# Nanobody edits at the surface of a Kaiserbacteria glycosyl transferase

The target is a family 2/family 8 glycosyl transferase from Candidatus Kaiserbacteria, and the sequence used may represent one domain of it. The binder is a 117-residue nanobody (VHH). All structures and outcomes here are computed, and none comes from an experiment.

Target sequence: MEQNTSITFSFIVRAYNAKKTLGRAIESALSQDFDGPYEVIVVDDGSTDGTAEVLSSFTDERISLIQQENKGLIGASQTGLEAARGVVIMLLDADDESFSHTIRTVMPKFADSSIDYVYGDYHEEFEGTTKLVKASDVFKVPAGGIAWRREKLRVAGGFVGDTIFPEYELLLRMWGSWRGTYIAESLFLYHRDVSSITGDRKLVERAIEIICAKFPERAEQVNLIRSYDPLAT

Starting nanobody: QVQLVESGGGLVQAGGSLRLSCAASGITSRILYMAWYRQDPGKQRALVARIFVRGRIDYDDSVKGRFTISRDNAKNTVHLQMNSLKPEDTAVYYCNAVDRSTGEHYWGQGTQVTVSS

A model of the two together, with the target as the first chain:
């Protein structure tokens, strides 16, 4: 009789042309001070630079790789969600890093069955300088700073739409129905770079316009997203 | 107080070798990785090699096969063995360590490596 393994947490690592940074992201995810079973799902979203080859240097059984034609951040997030087995999931971009305390910090909050998501502070690295950013609102926290109850995401239909901010689309879609809580702890290191997806101002502005048009009744929350400047120092 | 102290830089002829060393103090068990970066005039620091606490090693493609990074875990010391040196390897080399709880980067003062033709 095969024993059913209960995975408690899933990282979903979204990778596109990330050969230089993916190894660091995975190493940070594998370096958790957490005793429970967890997994690291790497979604290679159509890379052409040898990103998937990075995975051949890892032998850890917690890692799985899914390769697909490019579907963008939403598509990669959804692919990872569909493969995830954890009770809780967090997105992790392939150029960012988790902290050793991330899982053990967020997991206890989900013992309260009424909590659907958790968000926290983060550190931001820009041009060699690292600073703590205190979360003032969930709509100002990058994707890697939000943990989700997986079953709630699945029932809600997961990550959908045409945006580079799948987390904000989901929060807007479920606003009023879901309960979140804030943790005053830094949950990840965000590497801010003008060459990243969020460093492309036209792409960011278009994504915000799409979200704004979809949720006109959420004007207060949409305005918080509009004030978010990923290039600000 | 975190301090990184580098040694081993200098002048060497092409084809020669140098060994850089970096000792970290004030950081106990919180290192995610230690690394060597290089900086050319007018450019940002670029990764040369890094070694993670779990033992994974990354090298820049230009140094693979010629440089070897190693770590003395008991001493929080990292070394860079630089063999078959080329004039293009001339740069200031910086030791780097990263805190796995905050992602904070700590840097040494830098050591000059000069490779003459």
């Amino acid at each position: 009789m095969e024993q059913n393994t209960s995975i408690t947490f899933s990282f979903i690592v979204r990778a596109y042309n990330a050969k230089k940074t993916l190894g660091r992201a995975i190493e940070s995810a594998l370096s958790q001070d957490f005793d429970g079973p967890y997994e690291v799902i790497v979604v290679d979203d159509g890379s052409t630079d040898g990103t998937a080859e990075v995975l051949s240097s890892f032998t850890d059984e917690r890692i799985s790789l899914i390769q697909q034609e490019n579907k963008g951040l939403i598509g990669a997030s959804q692919t990872g969600l569909e493969a995830a087995r954890g009770v809780v999931i967090m997105l992790l971009d392939a150029d960012d890093e988790s902290f050793s305390h991330t899982i053990r910090t967020v997991m206890p909050k989900f013992a309260d069955s009424s909590i659907d998501y958790v968000y926290g502070d983060y550190h931001e690295e820009f041009e060699g300088t690292t600073k703590l950013v205190k979360a003032s609102d969930v709509f100002k926290v990058p994707a890697g700073g939000i943990a989700w109850r997986r079953e709630k995401l699945r029932v809600a239909g997961g990550f959908v739409g045409d945006t580079i901010f799948p987390e904000y689309e989901l929060l807007l879609r479920m606003w009023g129905s879901w309960r979140g809580t804030y943790i005053a702890e830094s949950l990840f290191l965000y590497h801010r770079d003008v060459s990243s997806i969020t460093g492309d101002r036209k792409l960011v502005e278009r994504a915000i316009e799409i979200i704004c048009a979809k949720f006109p009744e959420r004007a207060e929350q949409v305005n918080l997203i509009r004030s978010y400047d990923p290039l600000a120092t | 107080q975190v301090q990184l102290v580098e040694s081993g830089g200098g002048l060497v002829q092409a084809g020669g070798s140098l060994r850089l060393s970096c000792a970290a103090s004030g950081i106990t068990s919180r290192i995610l990785y230690m690394a060597w970066y290089r900086q050319d005039p007018g450019k940002q620091r670029a990764l040369v090699a890094r070694i993670f606490v779990r033992g994974r090693i990354d090298y820049d493609d230009s140094v693979k096969g010629r440089f070897t990074i190693s770590r003395d875990n008991a001493k929080n010391t990292v070394h860079l063995q630089m063999n078959s040196l080329k004039p293009e390897d001339t740069a200031v080399y910086y030791c780097n360590a990263v805190d796995r709880s905050t992602g904070e980067h700590y840097w040494g003062q830098g050591t000059q490596v000069t490779v003459s033709s």

Residues are numbered sequentially along each chain, without an antibody numbering scheme. The target site includes a helical stretch bearing Arg24, Glu27, Ser28 and Leu30, loops bearing Asp33, Asp60 and Ser100, and strands bearing His123 and Thr130. The nanobody's CDR1 and CDR2 loops face the helical stretch, while CDR3 lies near the target's Asp33, Ser100 and His123. Each variant is compared with the template, the best design up to that point.

## 1. Tyrosine in place of Arg56

Tyrosine in place of Arg56, in CDR2, is predicted to stabilize the complex. The arginine rests against the target's Gly23, Glu27 and Phe58 and hydrogen-bonds to its Ser57. The tyrosine gives up that bond but lies against all of these residues, reaches the target's Val54, and makes a backbone hydrogen bond to Glu27.

An aromatic ring probably suits this partly nonpolar patch better than a flexible, charged chain. The gain comes even though the binder's Arg54 loses its salt bridge to Glu27 and its Thr102 eases away from the target's His123. Tyr56 enters the template.

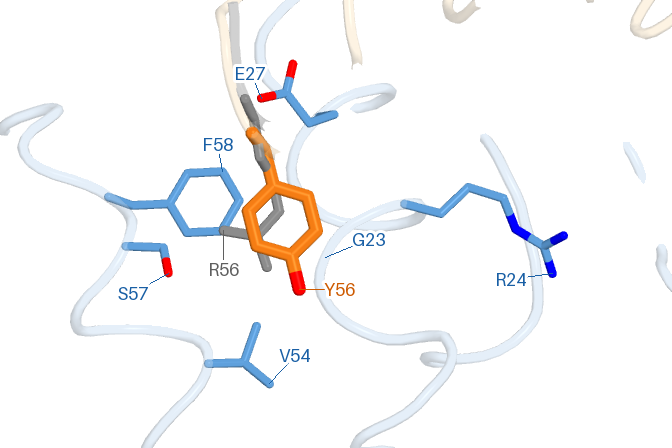
Tyrosine in place of Arg56 near target Gly23, Glu27, Val54, Ser57 and Phe58, with the old side chain gray, the new one orange and target residues blue. Dashes in these pictures mark polar contacts in a single prediction; the text goes by what most predictions agree on, which may be fewer bonds.

## 2. Asparagine in place of His105

Asparagine in place of His105, in CDR3, is predicted to destabilize the complex severely. The histidine has no persistent contact with the target, yet the variant cannot be placed reliably. The contacts do not explain this, although a role in shaping CDR3 is possible. His105 stays.

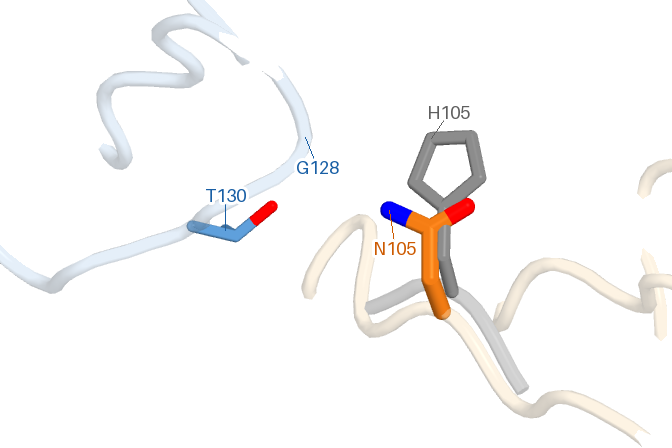
Asparagine in place of His105, shown with target Gly128 and Thr130.

## 3. Tyrosine in place of Arg100

With tyrosine in place of Arg100, in CDR3, a large destabilization is predicted. The arginine forms a salt bridge with the target's Asp33 and a hydrogen bond to the backbone of its Ser31. It also lies against the target's Ser100, where the two backbones are hydrogen-bonded. The variant has no dependable binding position, plausibly because a neutral ring cannot supply the charge that pairs with Asp33. The edit is dropped.

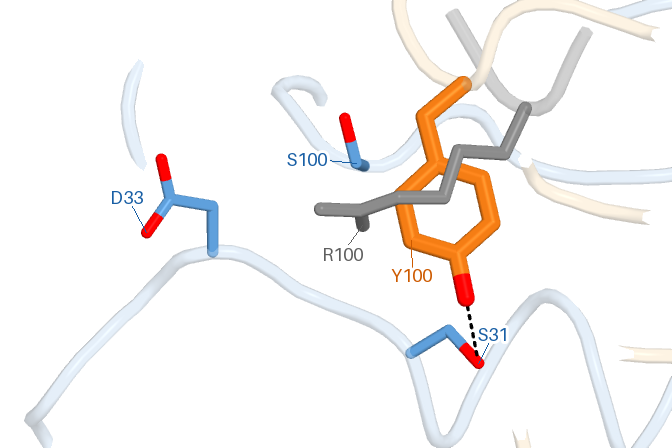
Tyrosine in place of Arg100 beside target Ser31, Asp33 and Ser100.

## 4. Methionine in place of Tyr33

Methionine in place of Tyr33, in CDR1, is expected to destabilize the complex greatly. The tyrosine sits against the target's Arg24, whereas the variant's placement is uncertain. A flat ring can support an arginine side chain and brace neighbouring loops, and flexible methionine may do neither as well. The template keeps Tyr33.

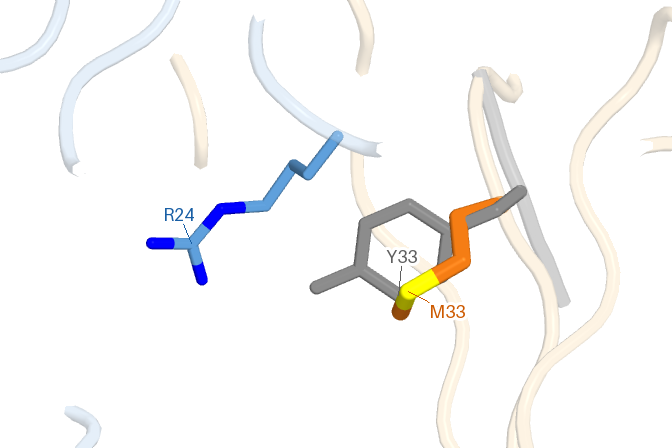
Methionine in place of Tyr33 next to target Arg24.

## 5. Methionine in place of Ser101

A steep loss of stability is predicted for methionine in place of Ser101, in CDR3. The serine hydrogen-bonds to the target's Ser100, and no trustworthy arrangement emerges without it. Methionine has no hydroxyl and is much longer, so lost polarity or crowding could be responsible. Ser101 is retained.

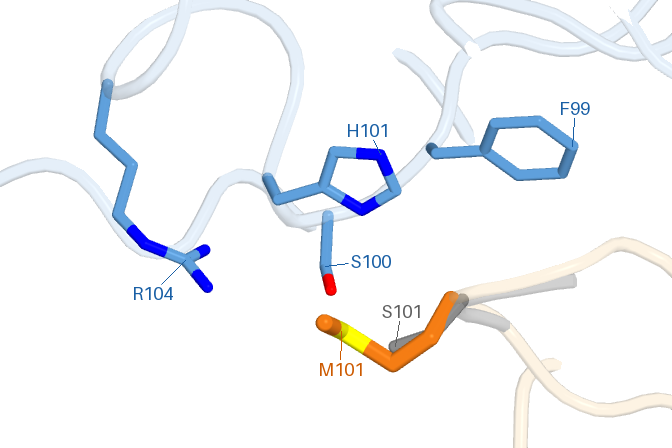
Methionine in place of Ser101 among target Phe99, Ser100, His101 and Arg104.

## 6. Isoleucine in place of Arg54

Isoleucine in place of Arg54, in CDR2, is predicted to destabilize the complex sharply. The arginine runs along the target's Glu27 and Leu30 and forms a salt bridge with its Asp60, despite the like charge of the target's Arg62 nearby. The variant finds no well-defined position. Isoleucine could suit Leu30, but it lacks the reach and charge to engage Asp60, which is the likely cost. Arg54 remains.

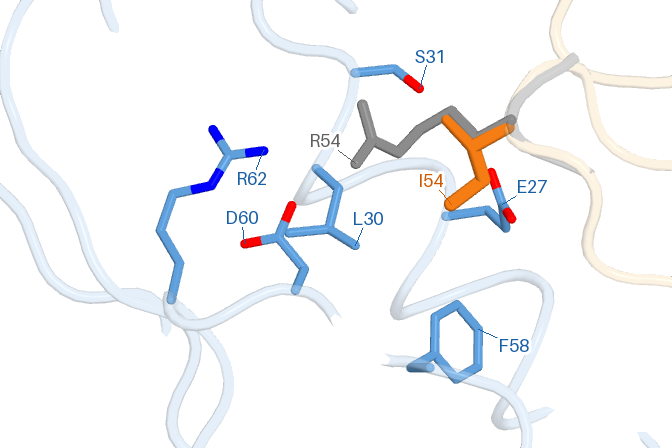
Isoleucine in place of Arg54, overlaid on the earlier design's pose, with target Glu27, Leu30, Ser31, Asp60 and Arg62.

## 7. Histidine in place of Thr102

For histidine in place of Thr102, in CDR3, the prediction is a much less stable complex. The threonine only grazes the target's Phe99, His123 and Thr130, and the variant's binding mode is unresolved. The imidazole ring may be too bulky here, though such light contacts give little evidence. The edit is not kept.

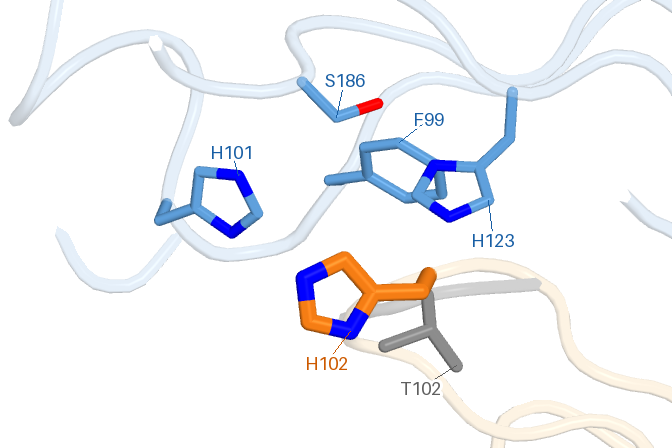
Histidine in place of Thr102 near target Phe99, His101 and His123.

## 8. Asparagine in place of Gly103

Asparagine in place of Gly103, also in CDR3, is predicted to destabilize the complex heavily. The glycine lightly brushes the target's Phe99, Thr130 and Leu189, while the variant cannot be positioned with confidence. The loop may depend on glycine's backbone freedom, or there may be no room for a side chain. Gly103 stays.

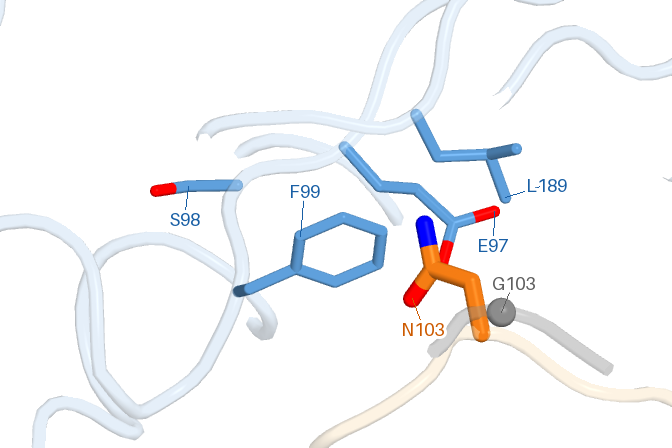
Asparagine in place of Gly103, overlaid on the earlier design's pose, with target Glu97, Ser98, Phe99 and Leu189.

## 9. Asparagine in place of Thr102

With asparagine in place of Thr102, the complex is predicted to become more stable. Like the threonine, it makes only glancing contact with the target's Phe99, His123 and Thr130. The binder's Ser101 meanwhile loses its hydrogen bond to the target's Ser100, so the contacts do not account for the gain.

Together with the histidine variant, this suggests that the position accommodates a compact polar group more readily than a ring. Asn102 joins Tyr56 in the template.

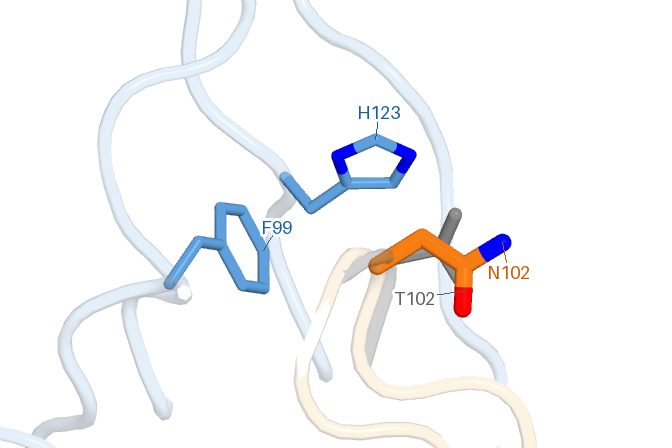
Asparagine in place of Thr102 beside target Phe99 and His123.

## 10. Glutamate in place of Arg50

Glutamate in place of Arg50, in CDR2, is predicted to destabilize the complex strongly. The arginine leans on the target's Arg24, bringing like charges together. Reversing the charge might seem helpful, but the variant has no reliable placement. The long arginine side chain may matter more for fit or for supporting the loop than its repulsion costs. Arg50 is kept.

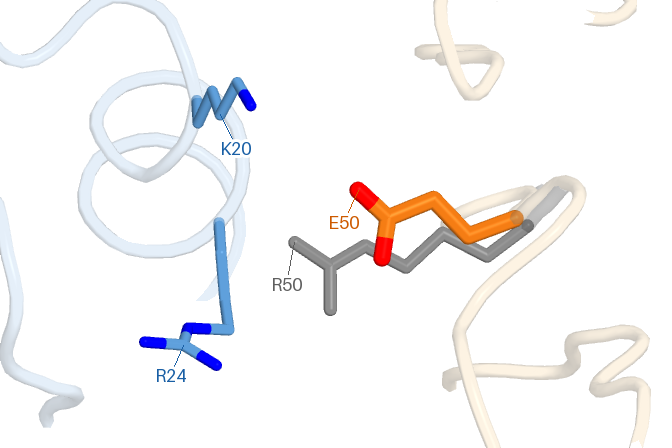
Glutamate in place of Arg50, overlaid on the earlier design's pose, with target Lys20 and Arg24.

## 11. Glutamate in place of Asp58

Stabilization is predicted for glutamate in place of Asp58, in CDR2. The aspartate just reaches the target's Lys20, and the longer glutamate also skims its Gly23 and Arg24. Extending a negative charge toward these basic side chains may help, although no salt bridge to them appears.

The surrounding contacts shift as well. The binder's Tyr33 settles against Arg24 again and its Arg54 regains the salt bridge to the target's Glu27. The binder's Tyr56 loses its backbone hydrogen bond to Glu27 and its contact with the target's Val54. Glu58 is carried forward.

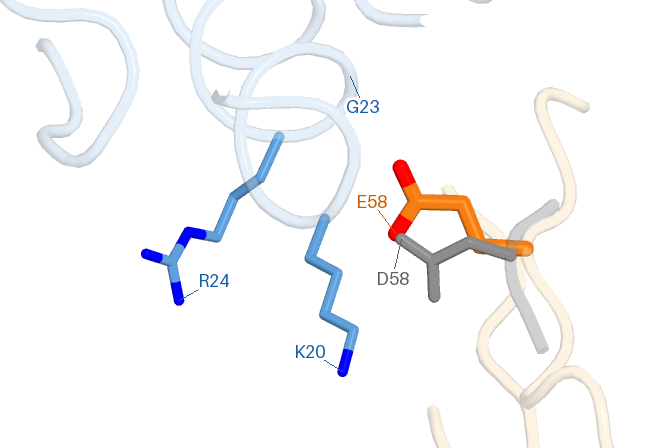
Glutamate in place of Asp58 near target Lys20, Gly23 and Arg24.

## 12. Lysine in place of Arg100

Lysine in place of Arg100 is predicted to leave stability essentially unchanged. It preserves the salt bridge to the target's Asp33, along with the packing and backbone pairing at the target's Ser100. The hydrogen bond to the target's Ser31 disappears, while the binder's Ser101 gains a backbone hydrogen bond to the target's His101.

Set beside the tyrosine variant, this points to a long, positively charged side chain as the main requirement. With no clear gain, the template keeps Arg100.

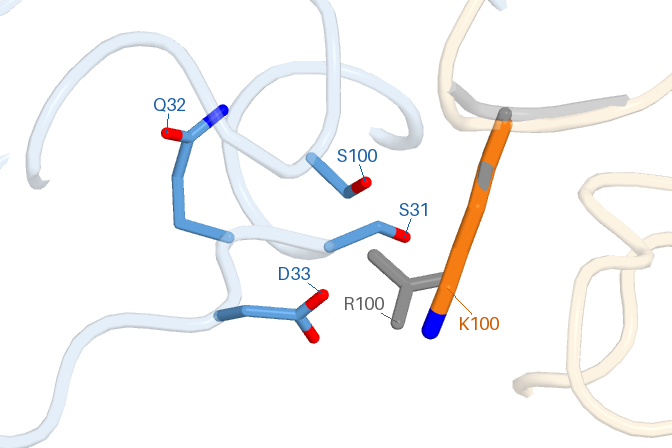
Lysine in place of Arg100 with target Ser31, Gln32, Asp33 and Ser100.

## 13. Tyrosine in place of Phe52

Tyrosine in place of Phe52, in CDR2, is expected to destabilize the complex markedly. The phenylalanine nests against the target's Arg24 and Glu27, and the variant's position is left in doubt. Only a hydroxyl is added, which suggests a close fit with no space or hydrogen-bond partner for it. Phe52 remains.

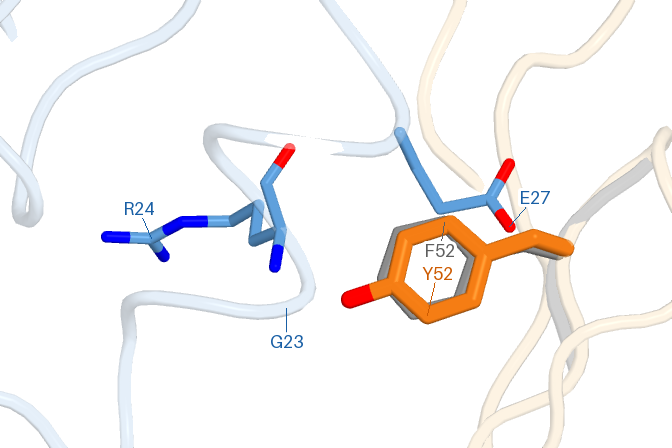
Tyrosine in place of Phe52 beside target Gly23, Arg24 and Glu27.

## 14. Lysine in place of Arg54

A major destabilization is predicted with lysine in place of Arg54. The lysine still lies along the target's Glu27 and Leu30, and both it and the binder's Tyr56 gain backbone hydrogen bonds to Glu27. However, the salt bridges to the target's Glu27 and Asp60 vanish while the like charge of its Arg62 stays close. The binder's Arg50 also slips off the target's Arg24.

Positive charge alone appears insufficient here, probably because spanning both carboxylates takes arginine's broad guanidinium group. The edit is discarded.

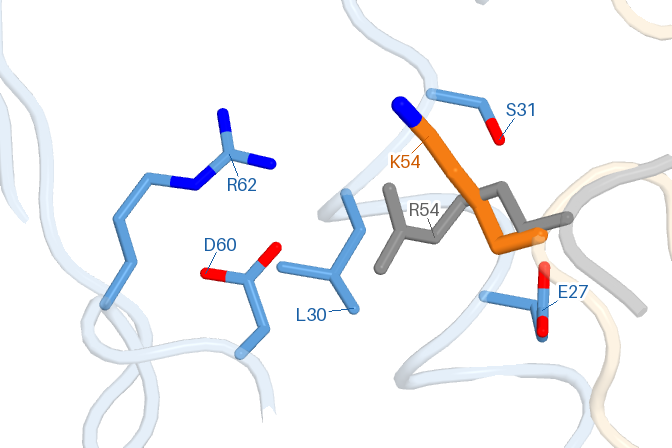
Lysine in place of Arg54 among target Glu27, Leu30, Ser31, Asp60 and Arg62.

## 15. Tryptophan in place of Arg54

Tryptophan in place of Arg54 is predicted to destabilize the complex drastically. The arginine pairs with the target's Glu27 and Asp60 and covers its Leu30, whereas the variant yields no convincing arrangement. The indole offers ample surface but no charge. As with isoleucine and lysine, the loss of the salt bridges is the likeliest cause. The template is unchanged.

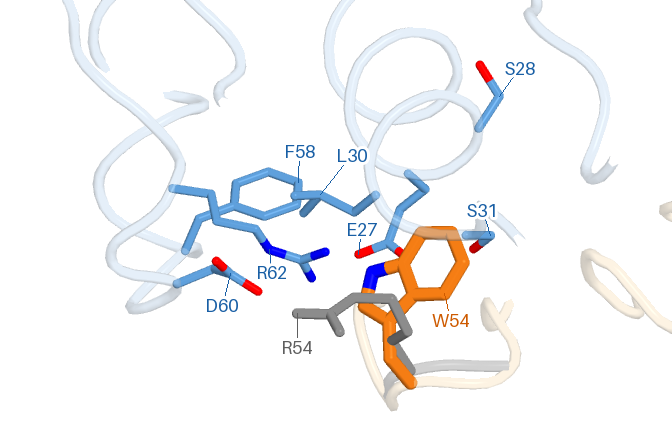
Tryptophan in place of Arg54, overlaid on the earlier design's pose, with target Glu27, Leu30, Phe58, Asp60 and Arg62.

## 16. Glycine in place of Val98

Glycine in place of Val98, in CDR3, is predicted to stabilize the complex. Neither residue keeps a lasting contact with the target, so the effect is probably indirect. The binder's Gly103 gains a backbone hydrogen bond to the target's Thr130, while its Tyr33 and Arg50 no longer press on the target's Arg24. Removing the branched side chain may let CDR3 settle against the strand bearing Thr130. Gly98 is adopted.

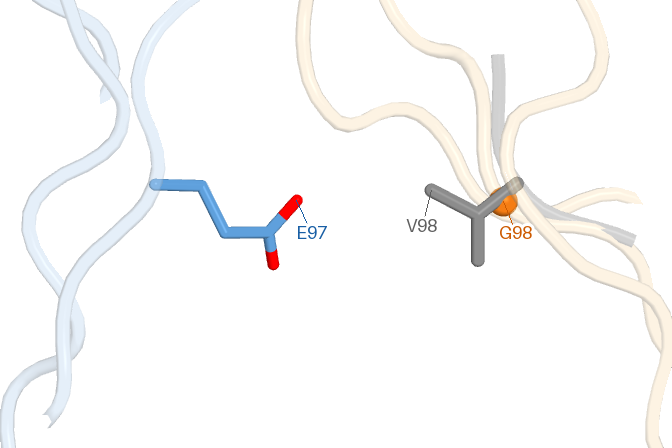
Glycine in place of Val98, shown with target Glu97.

## The resulting design and what the target favors

The best design overall carries Tyr56, Glu58, Gly98 and Asn102. It is predicted to form a far more stable complex than the starting nanobody, and its interface is modelled with confidence.

Final nanobody: QVQLVESGGGLVQAGGSLRLSCAASGITSRILYMAWYRQDPGKQRALVARIFVRGYIEYDDSVKGRFTISRDNAKNTVHLQMNSLKPEDTAVYYCNAGDRSNGEHYWGQGTQVTVSS

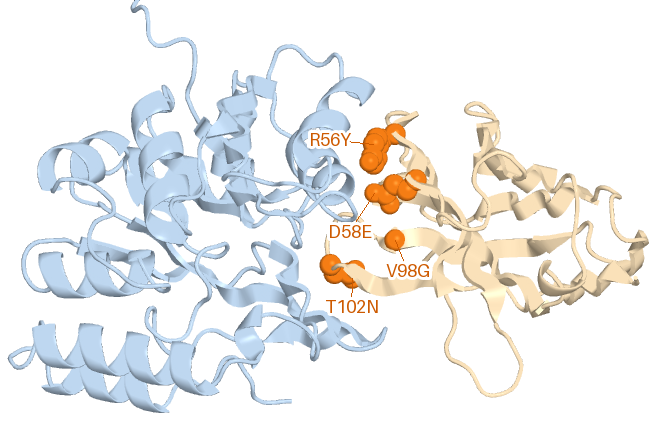
The whole final complex, with the target pale blue, the binder pale orange and side chains that differ from the start as orange spheres.

The predictions favor an interface carried by CDR2 on the target's helical stretch and by CDR3 on the adjacent loops and strands. In CDR2, they favor arginine at position 54 to bridge the target's Glu27 and Asp60, and phenylalanine at 52 against its Arg24 and Glu27. Tyrosine at 56 covers the patch around the target's Val54 and Phe58, and glutamate is preferred to aspartate at 58. The binder's Leu32 rests on the target's Ser28 but is not varied.

In CDR3, the predictions favor arginine or lysine at position 100 for the target's Asp33. Small residues suit the positions around it: glycine at 98, serine at 101, asparagine at 102 against the target's His123, and glycine at 103 by its Thr130.

They disfavor extra bulk at binder positions 101 to 103 beyond these choices, a hydroxyl on the ring at 52, charge reversal at 50, and every replacement tried at 54. The binder's Tyr33 and His105 are also best retained, since the edits tried there are predicted to be costly even though neither holds a steady target contact in the final model.